# Engineering an antibody Fv against a Halobacillus DUF4269 protein

The target is a DUF4269 domain-containing protein from Halobacillus.

Target sequence (residues cited without a prefix): MNELYERMKNGTPKQRQAYKVIGNLHVLEDFNSYQPVICGTIPIGLDVKDSDIDIIMEVYDCLSFERRLLAYFGDLDGFSMKKKSIRNRPVVKANFHFQGFQFELFGQPQPVGQQNAYVHMLIEEELMRRNPRLREEVLQLRKRGFKTEQAFCELLGIEGDPYRGLTLYGEEMNLKR

Starting Fv (heavy chain H: and light chain L:, each numbered sequentially): VH: QVQLVQSGAEVKKPGSSVKVSCKASGGTYIPVQSSWVRQAPGQGLEWMGWIKPRPGRTNYAQKFQGRVIITADESSNTAYMELNSLKSEDTAVYYCAKLIVKADSDGGYITVPKEEIWGQGTMVTVSS VL: DIVLTQTPLSLPVSLGDQASISCRSSQSLLSSSGNTYLHWYLQKPGQSPKLLIYKVSNRASGVPDRFSGSGSGTDFTLKISRVEAEDLGVYFCSQDLQNQPQTFGAGTKLELK

Here is the predicted structure of the unmutated complex.
């Protein structure tokens, strides 16, 4: 599930730097029981200057997860943590800065392969594989402040909510996996 | 209030070792770092190293690399500093300091206040 | 290692004076997130060090507002607006920039004339 992350090792300068920094954090090893997956724009080359490193996880015991986040990362620059309840399931998000990157860690009680961040990353990568011109066009919109899903929807002519619209478009075009 | 209590003063011969303990008590907290700092008589503060809880990572000042071992026992809330091959210039007060966090929840946000707490110091005298 | 140079090393004062202590770092203490990792400690006679100011200008819990910190990059200052007897002791600046060994300044002894 981390194939796009592993590809970063030999990618752009920013992808190689992010790969090294993620390794230095040891998050994939230290949180292995939560099935961590690197997501977001950096693995697919849609990053801008301020792009985060996003890591999604499968978490059913939020209290244990919170304690590990606090113990391992609570001293890191800018550490913050937010708890939220979604349909009676606790969800945890942590943010911090490490070695030049802003991190966002997200734990929810769902297999990571079903989480929106992973699904959208795969759809976006496949869309750019089928039409390589999209990469530069999306990057231009992102530099002007568009969110990634908004940028894809603008270029594809998808109206309405960008997150739902992009997901449905990916299903219709058979862009799963 | 969380308090750090260190083991008592020790008198050691050159070439021996010392192990100083630092126990936290008096509250609920999540330790994120335990540090050791020493102060020779009439001198300034000298950082020796720290340990972070899992995965038990340590970092030592180059001056002490190979002579210092910092450990922690999470079950007893106690950190340890062992200094080997003692010399007369190791005569100092040895302090532990802990960085701790407390989690407090308000409206779905967790406030993470950080505190730094120091032990009372342990005098180690190295003389023949 | 990052060297911190404090001046003066000894600061004789009368009670009620304003006191000012300088700390200069051999390199910038600014992190890429915009935080600056310069702290001030007070060690009163016979006591352990106690954190006074963290991240340049933030007073630790229980520290009176007569203490203030300022500075950026490599140059930092601790000020005491009106020195009281309980303020006497040795002041240390310290840095703990990420991925660096922690270091301390040599100390400034605040003492009565």
């Amino acid at each position: 599930m981390n194939e796009l992350y592993e590809r970063m090792k030999n990618g752009t300068p920013k992808q190689r730097q992010a790969y090294k920094v993620i390794g230095n954090l040891h998050v994939l090893e230290d949180f292995n029981s939560y099935q961590p997956v690197i997501c977001g724009t950096i693995p697919i080359g849609l990053d801008v200057k301020d792009s985060d490193i996003d890591i999604i996880m499968e978490v059913y015991d939020c209290l244990s997860f919170e304690r590990r986040l606090l113990a391992y990362f609570g001293d890191l620059d800018g550490f913050s943590m937010k708890k939220k309840s979604i349909r009676n399931r606790p969800v945890v998000k942590a943010n911090f800065h490490f070695q030049g990157f802003q991190f966002e860690l997200f734990g929810q009680p769902q297999p990571v392969g079903q989480q929106n961040a992973y699904v959208h990353m795969l759809i976006e990568e496949e869309l750019m594989r089928r039409n390589p011109r999209l990469r530069e066009e999306v990057l231009q919109l992102r530099k002007r402040g568009f969110k990634t899903e908004q940028a894809f929807c603008e270029l594809l002519g998808i109206e309405g909510d960008p997150y739902r619209g992009l997901t449905l478009y990916g299903e219709e075009m058979n862009l799963k996996r | 209030q969380v308090q750090l209590v260190q083991s008592g003063a020790e008198v050691k011969k050159p070439g021996s070792s010392v192990k100083v303990s630092c126990k936290a008590s008096g509250g609920t907290y999540i330790p994120v770092q335990s540090s050791w700092v020493r102060q020779a008589p009439g001198q300034g503060l000298e950082w020796m190293g720290w340990i972070k809880p899992r995965p038990g990572r340590t970092n030592y000042a180059q001056k002490f690399q190979g002579r210092v071992i910092i450990t922690a026992d999470e079950s007893s809330n106690t950190a340890y500093m062992e200094l080997n091959s003692l010399k007369s210039e190791d005569t100092a007060v040895y302090y532990c300091a802990k960085l701790i966090v407390k989690a407090d929840s308000d409206g779905g946000y967790i406030t993470v206040p950080k505190e730094e707490i120091w032990g009372q110091g342990t005098m180690v005298t190295v003389s023949s | 290692d990052i060297v911190l140079t404090q001046t003066p090393l000894s600061l004789p004062v009368s009670l009620g004076d304003q006191a000012s202590i300088s700390c200069r770092s051999s390199q910038s203490l600014l992190s890429s997130s915009g935080n600056t990792y310069l702290h001030w400690y007070l060690q009163k006679p016979g006591q352990s060090p106690k954190l006074l100011i963290y991240k340049v200008s933030n007073r630790a819990s229980g520290v009176p507002d007569r203490f203030s910190g300022s500075g950026s990059g490599t140059d930092f200052t601790l000020k005491i607006s009106r020195v009281e007897a309980e303020d006497l002791g040795v002041y240390f600046c310290s840095q703990d920039l990420q991925n660096q060994p922690q270091t301390f300044g040599a100390g400034t002894k605040l003492e009565l004339k």

All structures here are modeled, so every effect on binding is a prediction rather than a measurement.

## Step 1: H:K52R + L:S33R + L:Y37D

In the starting design, H:Lys52 in CDR-H2 forms a salt bridge with target Asp75. In CDR-L1, L:Ser33 and L:Tyr37 both hydrogen-bond to Asp77, and the serine also touches His97.

The three changes bring a large predicted loss and are discarded. The model finds no reliable placement for the variant, so its contacts are unknown. An aspartate beside Asp77 could repel it, and either arginine could crowd its site, but these effects cannot be separated.

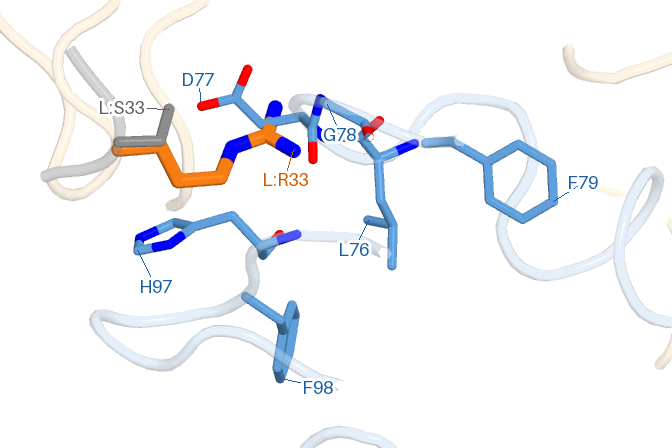
L:S33R near Asp77 and His97, with the variant overlaid on the earlier pose, the old side chain gray, the new one orange and target residues blue. Dashes in these pictures mark polar contacts in a single prediction; the description keeps to bonds found in a majority of the models.

## Step 2: H:Y109D

H:Tyr109, in CDR-H3, only grazes Met81. With aspartate here, predicted affinity is lower, so tyrosine stays.

H:Asp109 makes a salt bridge with Lys82 and H:Arg57 gains another with Asp30, while H:Pro53 loses contact with Ala71. The contacts do not readily explain the loss, though exposed ion pairs often fail to repay the cost of stripping water from their charges.

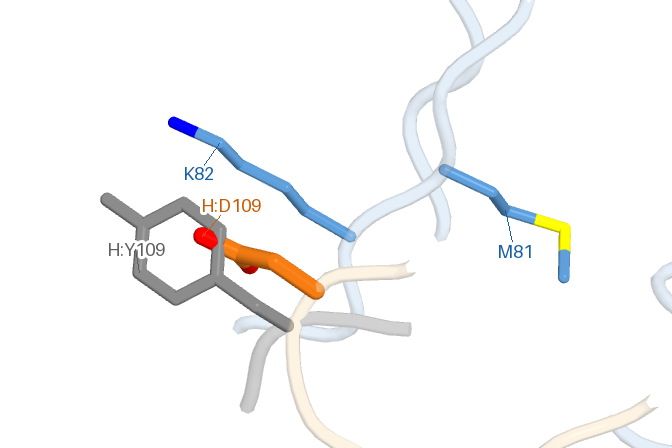
H:Y109D beside Met81 and Lys82.

## Step 3: H:A103M

H:Ala103, also in CDR-H3, has no lasting contact with the target. Methionine leaves predicted affinity about the same and is not kept.

The longer side chain reaches Leu70, but H:Val32 no longer rests against Asp75. The added hydrophobic contact may be too modest to outweigh the cost of ordering a flexible side chain.

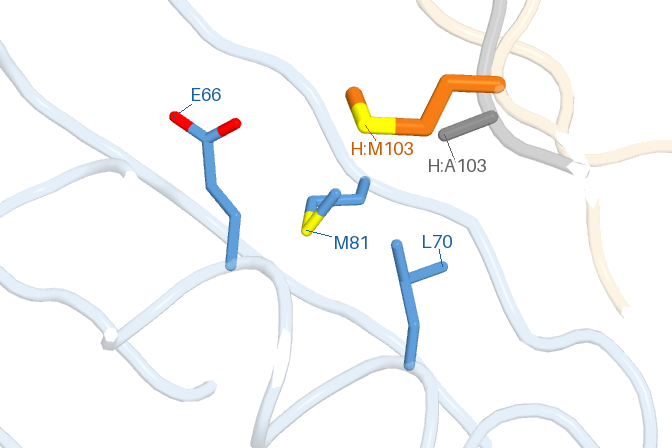
H:A103M with Glu66, Leu70 and Met81.

## Step 4: H:Q33Y + H:K52A + H:R57Q

H:Gln33 in CDR-H1 has no consistent target partner. In CDR-H2, H:Lys52 pairs with Asp75, while H:Arg57 lies against His26 and hydrogen-bonds to it.

This variant is far less likely to bind, by the model, and is dropped. No dependable pose emerges. Alanine cannot form the salt bridge to Asp75, which is a plausible cause, although the bulky tyrosine or the shorter, neutral glutamine may contribute.

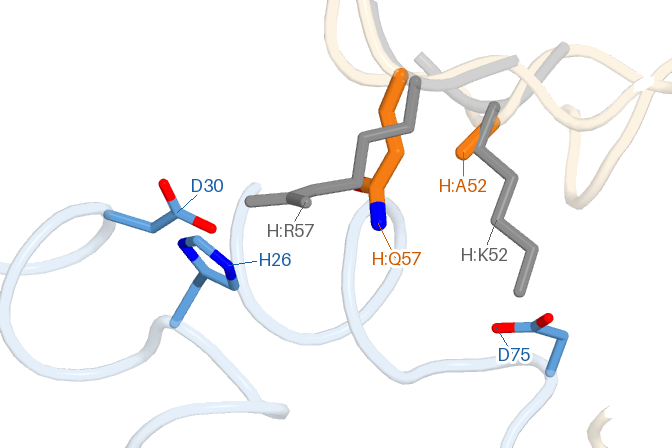
H:R57Q and H:K52A with His26, Asp30 and Asp75, the variant overlaid on the earlier pose.

## Step 5: H:P55E + H:R57K + L:N35D

H:Pro55 in CDR-H2 lightly brushes Asp30 and Tyr72, and nearby H:Arg57 engages His26. L:Asn35 in CDR-L1 hydrogen-bonds to Asp77.

The combination is predicted to weaken binding greatly, leaving the starting Fv as the best design so far. The pose is again too uncertain to assign contacts. Charge repulsion is a reasonable suspect, since one new carboxylate would sit near Asp30 and the other near Asp77. Lysine may also be a poor substitute for arginine at His26.

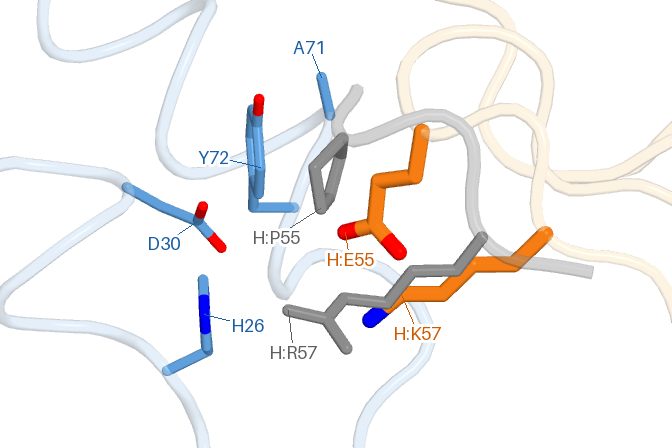
H:P55E and H:R57K with His26, Asp30, Ala71 and Tyr72.

## Step 6: H:I110V

H:Ile110 in CDR-H3 rests against Met81. Shortening it to valine has a roughly neutral predicted effect, and isoleucine is retained.

Valine only skims Met81 and Lys82, which suggests that close packing at this position contributes little in the starting design.

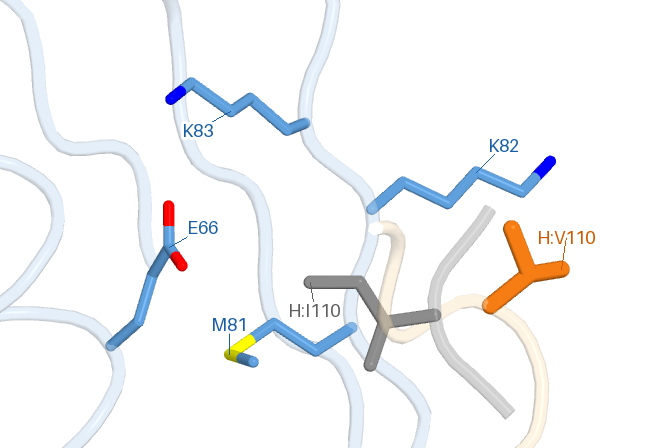
H:I110V among Glu66, Met81, Lys82 and Lys83.

## Step 7: L:S31A

L:Ser31 is one of the CDR-L1 residues that hydrogen-bond to Asp77. Removing its hydroxyl gives neither a predicted gain nor a loss, and serine stays.

Alanine makes only glancing contact with Asp77. The hydrogen bond from H:Arg57 to His26 and the contact of H:Val101 with Leu70 also disappear. The remaining donors around Asp77 probably make up for the missing hydroxyl.

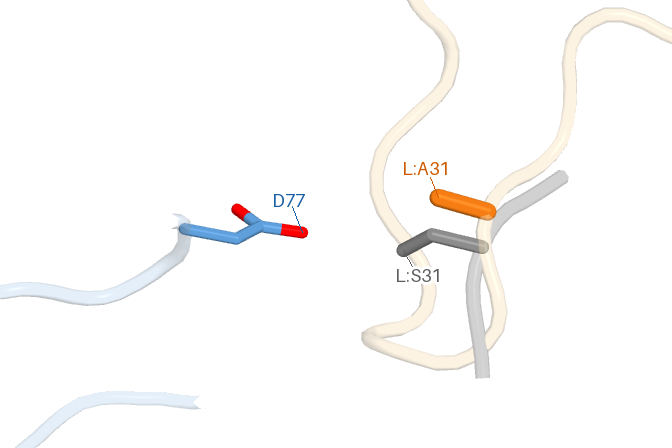
L:S31A next to Asp77.

## Step 8: H:G108D

H:Gly108 in CDR-H3 lies just within reach of Lys82 and Lys83. Aspartate gives a predicted gain, and this variant becomes the best design so far.

H:Asp108 settles against Lys82, and its backbone hydrogen-bonds to the backbone of Lys83. Aspartate is less flexible than glycine and may steady the loop along this target strand. Its charge should also suit the lysines, although no salt bridge appears.

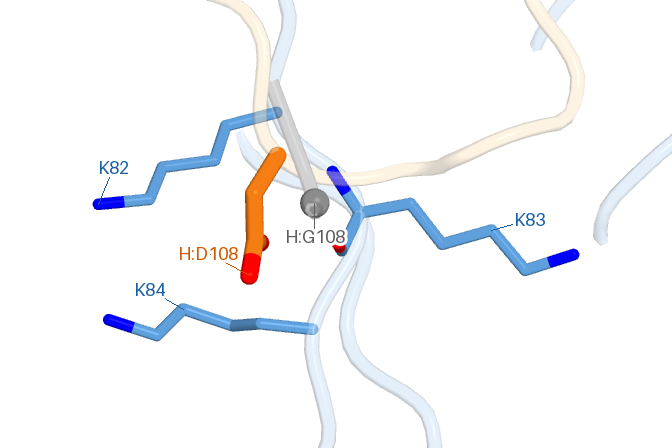
H:G108D alongside Lys82, Lys83 and Lys84.

## Step 9: L:S32P

L:Ser32 in CDR-L1 hydrogen-bonds to His97. Proline is predicted to strengthen binding and is carried forward with H:G108D.

Its ring lies against His97 in place of the hydrogen bond. L:Ser33 gains a backbone hydrogen bond to Asp77, and L:Gln98 comes into contact with the same aspartate. Meanwhile, L:Ser33 loses its packing with His97, as does H:Asp108 with Lys82. In this design, proline may favor a loop shape that fits Asp77 more closely.

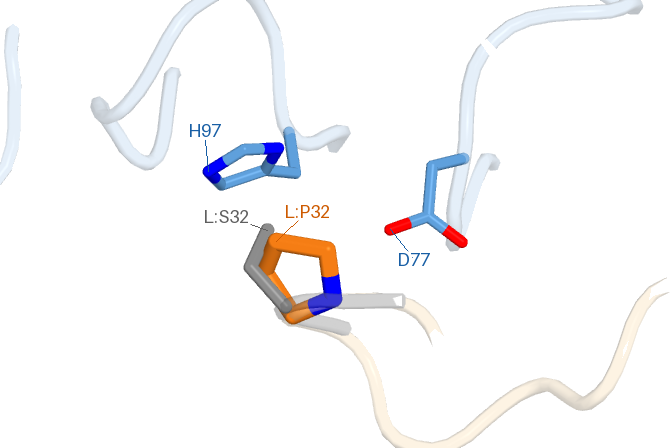
L:S32P with Asp77 and His97, the earlier binder overlaid on the new pose.

## Step 10: H:I30V + H:Q33R + L:Q98H

In CDR-H1, H:Ile30 now sits against Arg67, Leu70 and Ala71 on a target helix, while H:Gln33 just reaches Asp75. L:Gln98 in CDR-L3 hydrogen-bonds to the Asp75 backbone and touches Leu76 and Asp77.

Predicted affinity is higher, and all three changes are kept. H:Val30 preserves the helix contacts, H:Arg33 adds a salt bridge with Asp75, and L:His98 hydrogen-bonds to the backbones of both Asp75 and Asp77. A better polar match to this acidic loop is the likely reason, but no single change can be credited.

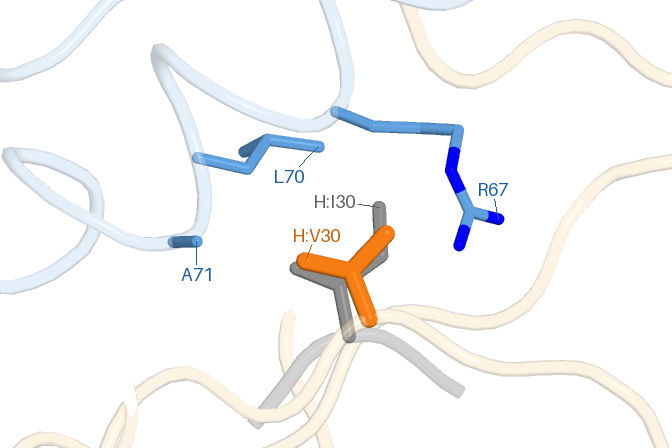
H:I30V against Arg67, Leu70 and Ala71.

## Step 11: L:P32S

L:Pro32, which leans on His97, reverts to serine. Predicted affinity is essentially unchanged, so the best design so far keeps proline.

Serine still touches His97 and makes a backbone hydrogen bond to Asp77, while L:Asn35 loses its bond to that residue. The exchange may be an even one, and proline's earlier advantage seems to depend on the surrounding sequence.

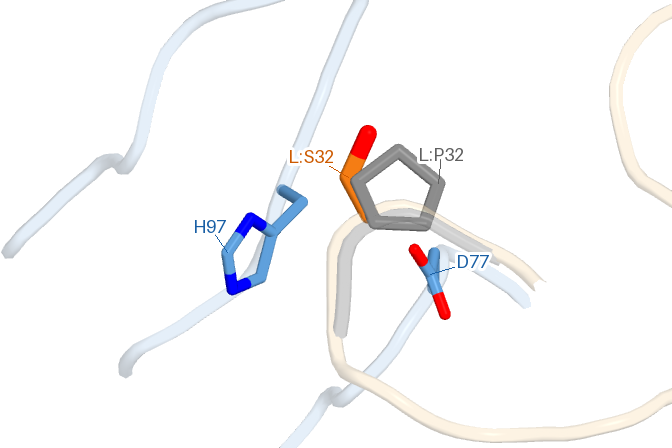
L:P32S beside Asp77 and His97.

## Step 12: H:V32P + L:S31A + L:Y37M

H:Val32 in CDR-H1 contacts Gly74 and Asp75, while L:Ser31 and L:Tyr37 donate hydrogen bonds to Asp77. The predicted effect of changing all three is negative, and the variant is set aside.

H:Pro32 keeps valine's contacts and adds Ala71, and H:Leu99 reaches Asp75. However, L:Ala31 scarcely meets Asp77, L:Met37 has no stable contact, and L:Asn35 loses its hydrogen bond too. Removing several donors at once may leave the carboxylate poorly satisfied, though backbone strain from proline is also possible.

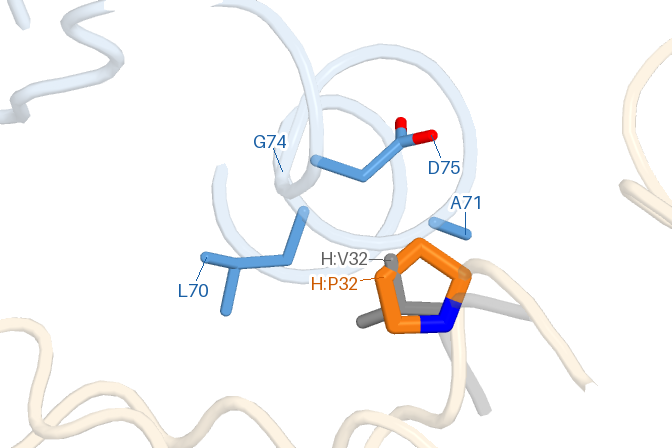
H:V32P with Leu70, Ala71, Gly74 and Asp75.

## Step 13: H:A103M

H:Ala103 still lacks a steady partner when methionine is tried in the updated design. By the model, the variant is about as likely to bind as before, so alanine remains.

Methionine again reaches Leu70. H:Lys52 also gains a hydrogen bond to the Tyr72 backbone, and H:Val112 meets Met81. The contacts do not explain why these additions bring no benefit.

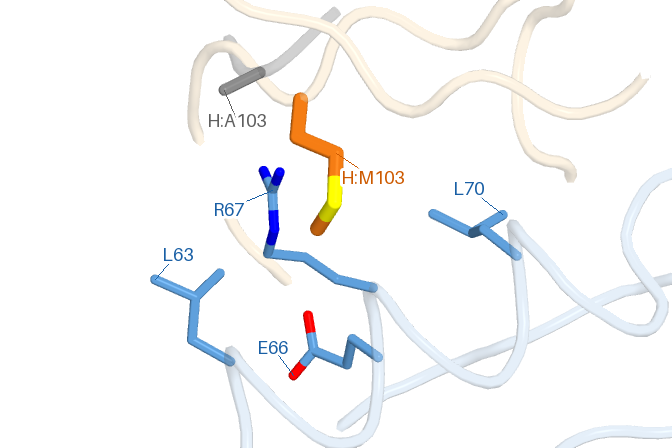
H:A103M near Leu63, Glu66, Arg67 and Leu70.

## Step 14: H:T28D + H:P55S + L:P32S

H:Thr28 in CDR-H1 makes no persistent contact, H:Pro55 grazes Tyr72, and L:Pro32 rests on His97. Together the changes produce a predicted gain and are adopted.

H:Asp28 forms a salt bridge with Arg67, and H:Ser55 fits against Tyr72. L:Ser32 repeats the hydrogen-bond exchange of step 11. Elsewhere, H:Lys52 bonds to the Tyr72 backbone, H:Tyr109 meets Glu66, and H:Lys114 presses against Gly74. Because L:P32S alone is neutral in the same background, the gain probably involves one or both heavy-chain changes.

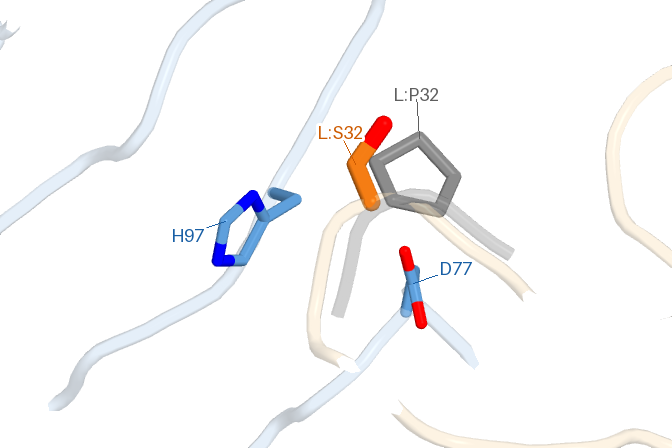
L:P32S with neighboring Asp77 and His97.

## Step 15: L:Y37L

L:Tyr37 lies against Asp77 and hydrogen-bonds to it. With leucine, predicted affinity holds about level, and tyrosine is kept.

Leucine makes no sustained target contact, and L:His98 loses its bonds to the backbones of Asp75 and Asp77. The contacts alone do not account for this tolerance, though other CDR-L1 donors may suffice. The result suggests that losing this tyrosine is not the whole explanation for steps 1 and 12.

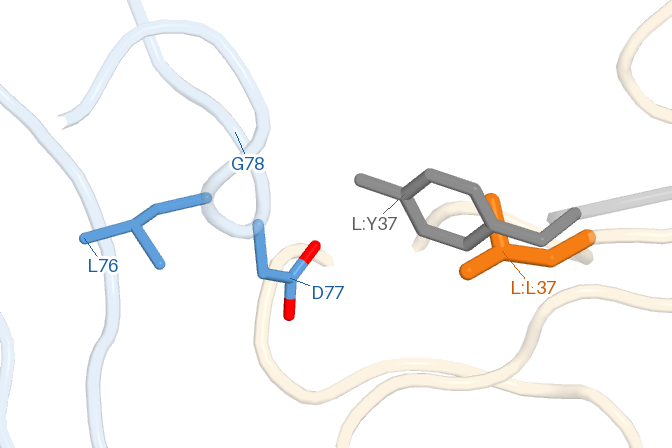
L:Y37L near Leu76, Asp77 and Gly78.

## The final design and what the target favors

The best design overall comes from step 14, with a predicted affinity far higher than that of the starting Fv and a confidently modeled interface. It carries H:T28D + H:I30V + H:Q33R + H:P55S + H:G108D + L:Q98H, with L:Ser32 restored.

Final Fv: VH: QVQLVQSGAEVKKPGSSVKVSCKASGGDYVPVRSSWVRQAPGQGLEWMGWIKPRSGRTNYAQKFQGRVIITADESSNTAYMELNSLKSEDTAVYYCAKLIVKADSDGDYITVPKEEIWGQGTMVTVSS VL: DIVLTQTPLSLPVSLGDQASISCRSSQSLLSSSGNTYLHWYLQKPGQSPKLLIYKVSNRASGVPDRFSGSGSGTDFTLKISRVEAEDLGVYFCSQDLHNQPQTFGAGTKLELK

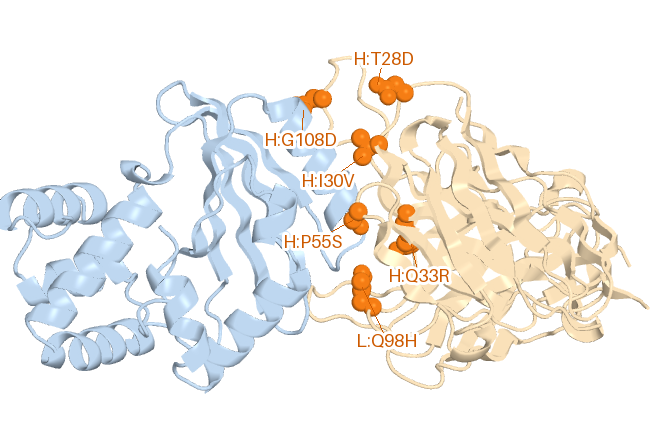
The final complex, with the target pale blue, the binder pale orange and side chains that differ from the start shown as orange spheres.

The predictions favor positive charges and hydrogen-bond donors around the target's acidic loop. H:Arg33 and H:Lys52 pair with Asp75, while L:Ser31, L:Ser32, L:Ser33 and L:Tyr37 surround Asp77. L:His98 and H:Lys114 hold the loop's backbone.

Along the helix, the favored design covers Leu70 with compact hydrophobic residues, H:Val30 and H:Val101, and the aromatic H:Tyr109. Acidic H:Asp28 faces Arg67 and small H:Ser55 meets Tyr72, while H:Arg57 reaches out to His26. H:Ile110 lies along the strand from Met81 to Lys83. Nearby, H:Asp108 is favored over glycine, although it ends up close to the like charge of Glu66 and without its earlier strand contacts.

The predictions disfavor aspartate in place of H:Tyr109. They also disfavor combinations that replace H:Lys52, put acidic residues near Asp77, or remove several of that aspartate's side-chain donors together, though each of these warnings rests on grouped changes. Replacing just one donor with a nonpolar residue is tolerated at L:Ser31 or L:Tyr37, while extending H:Ala103 to methionine adds contact without a predicted gain.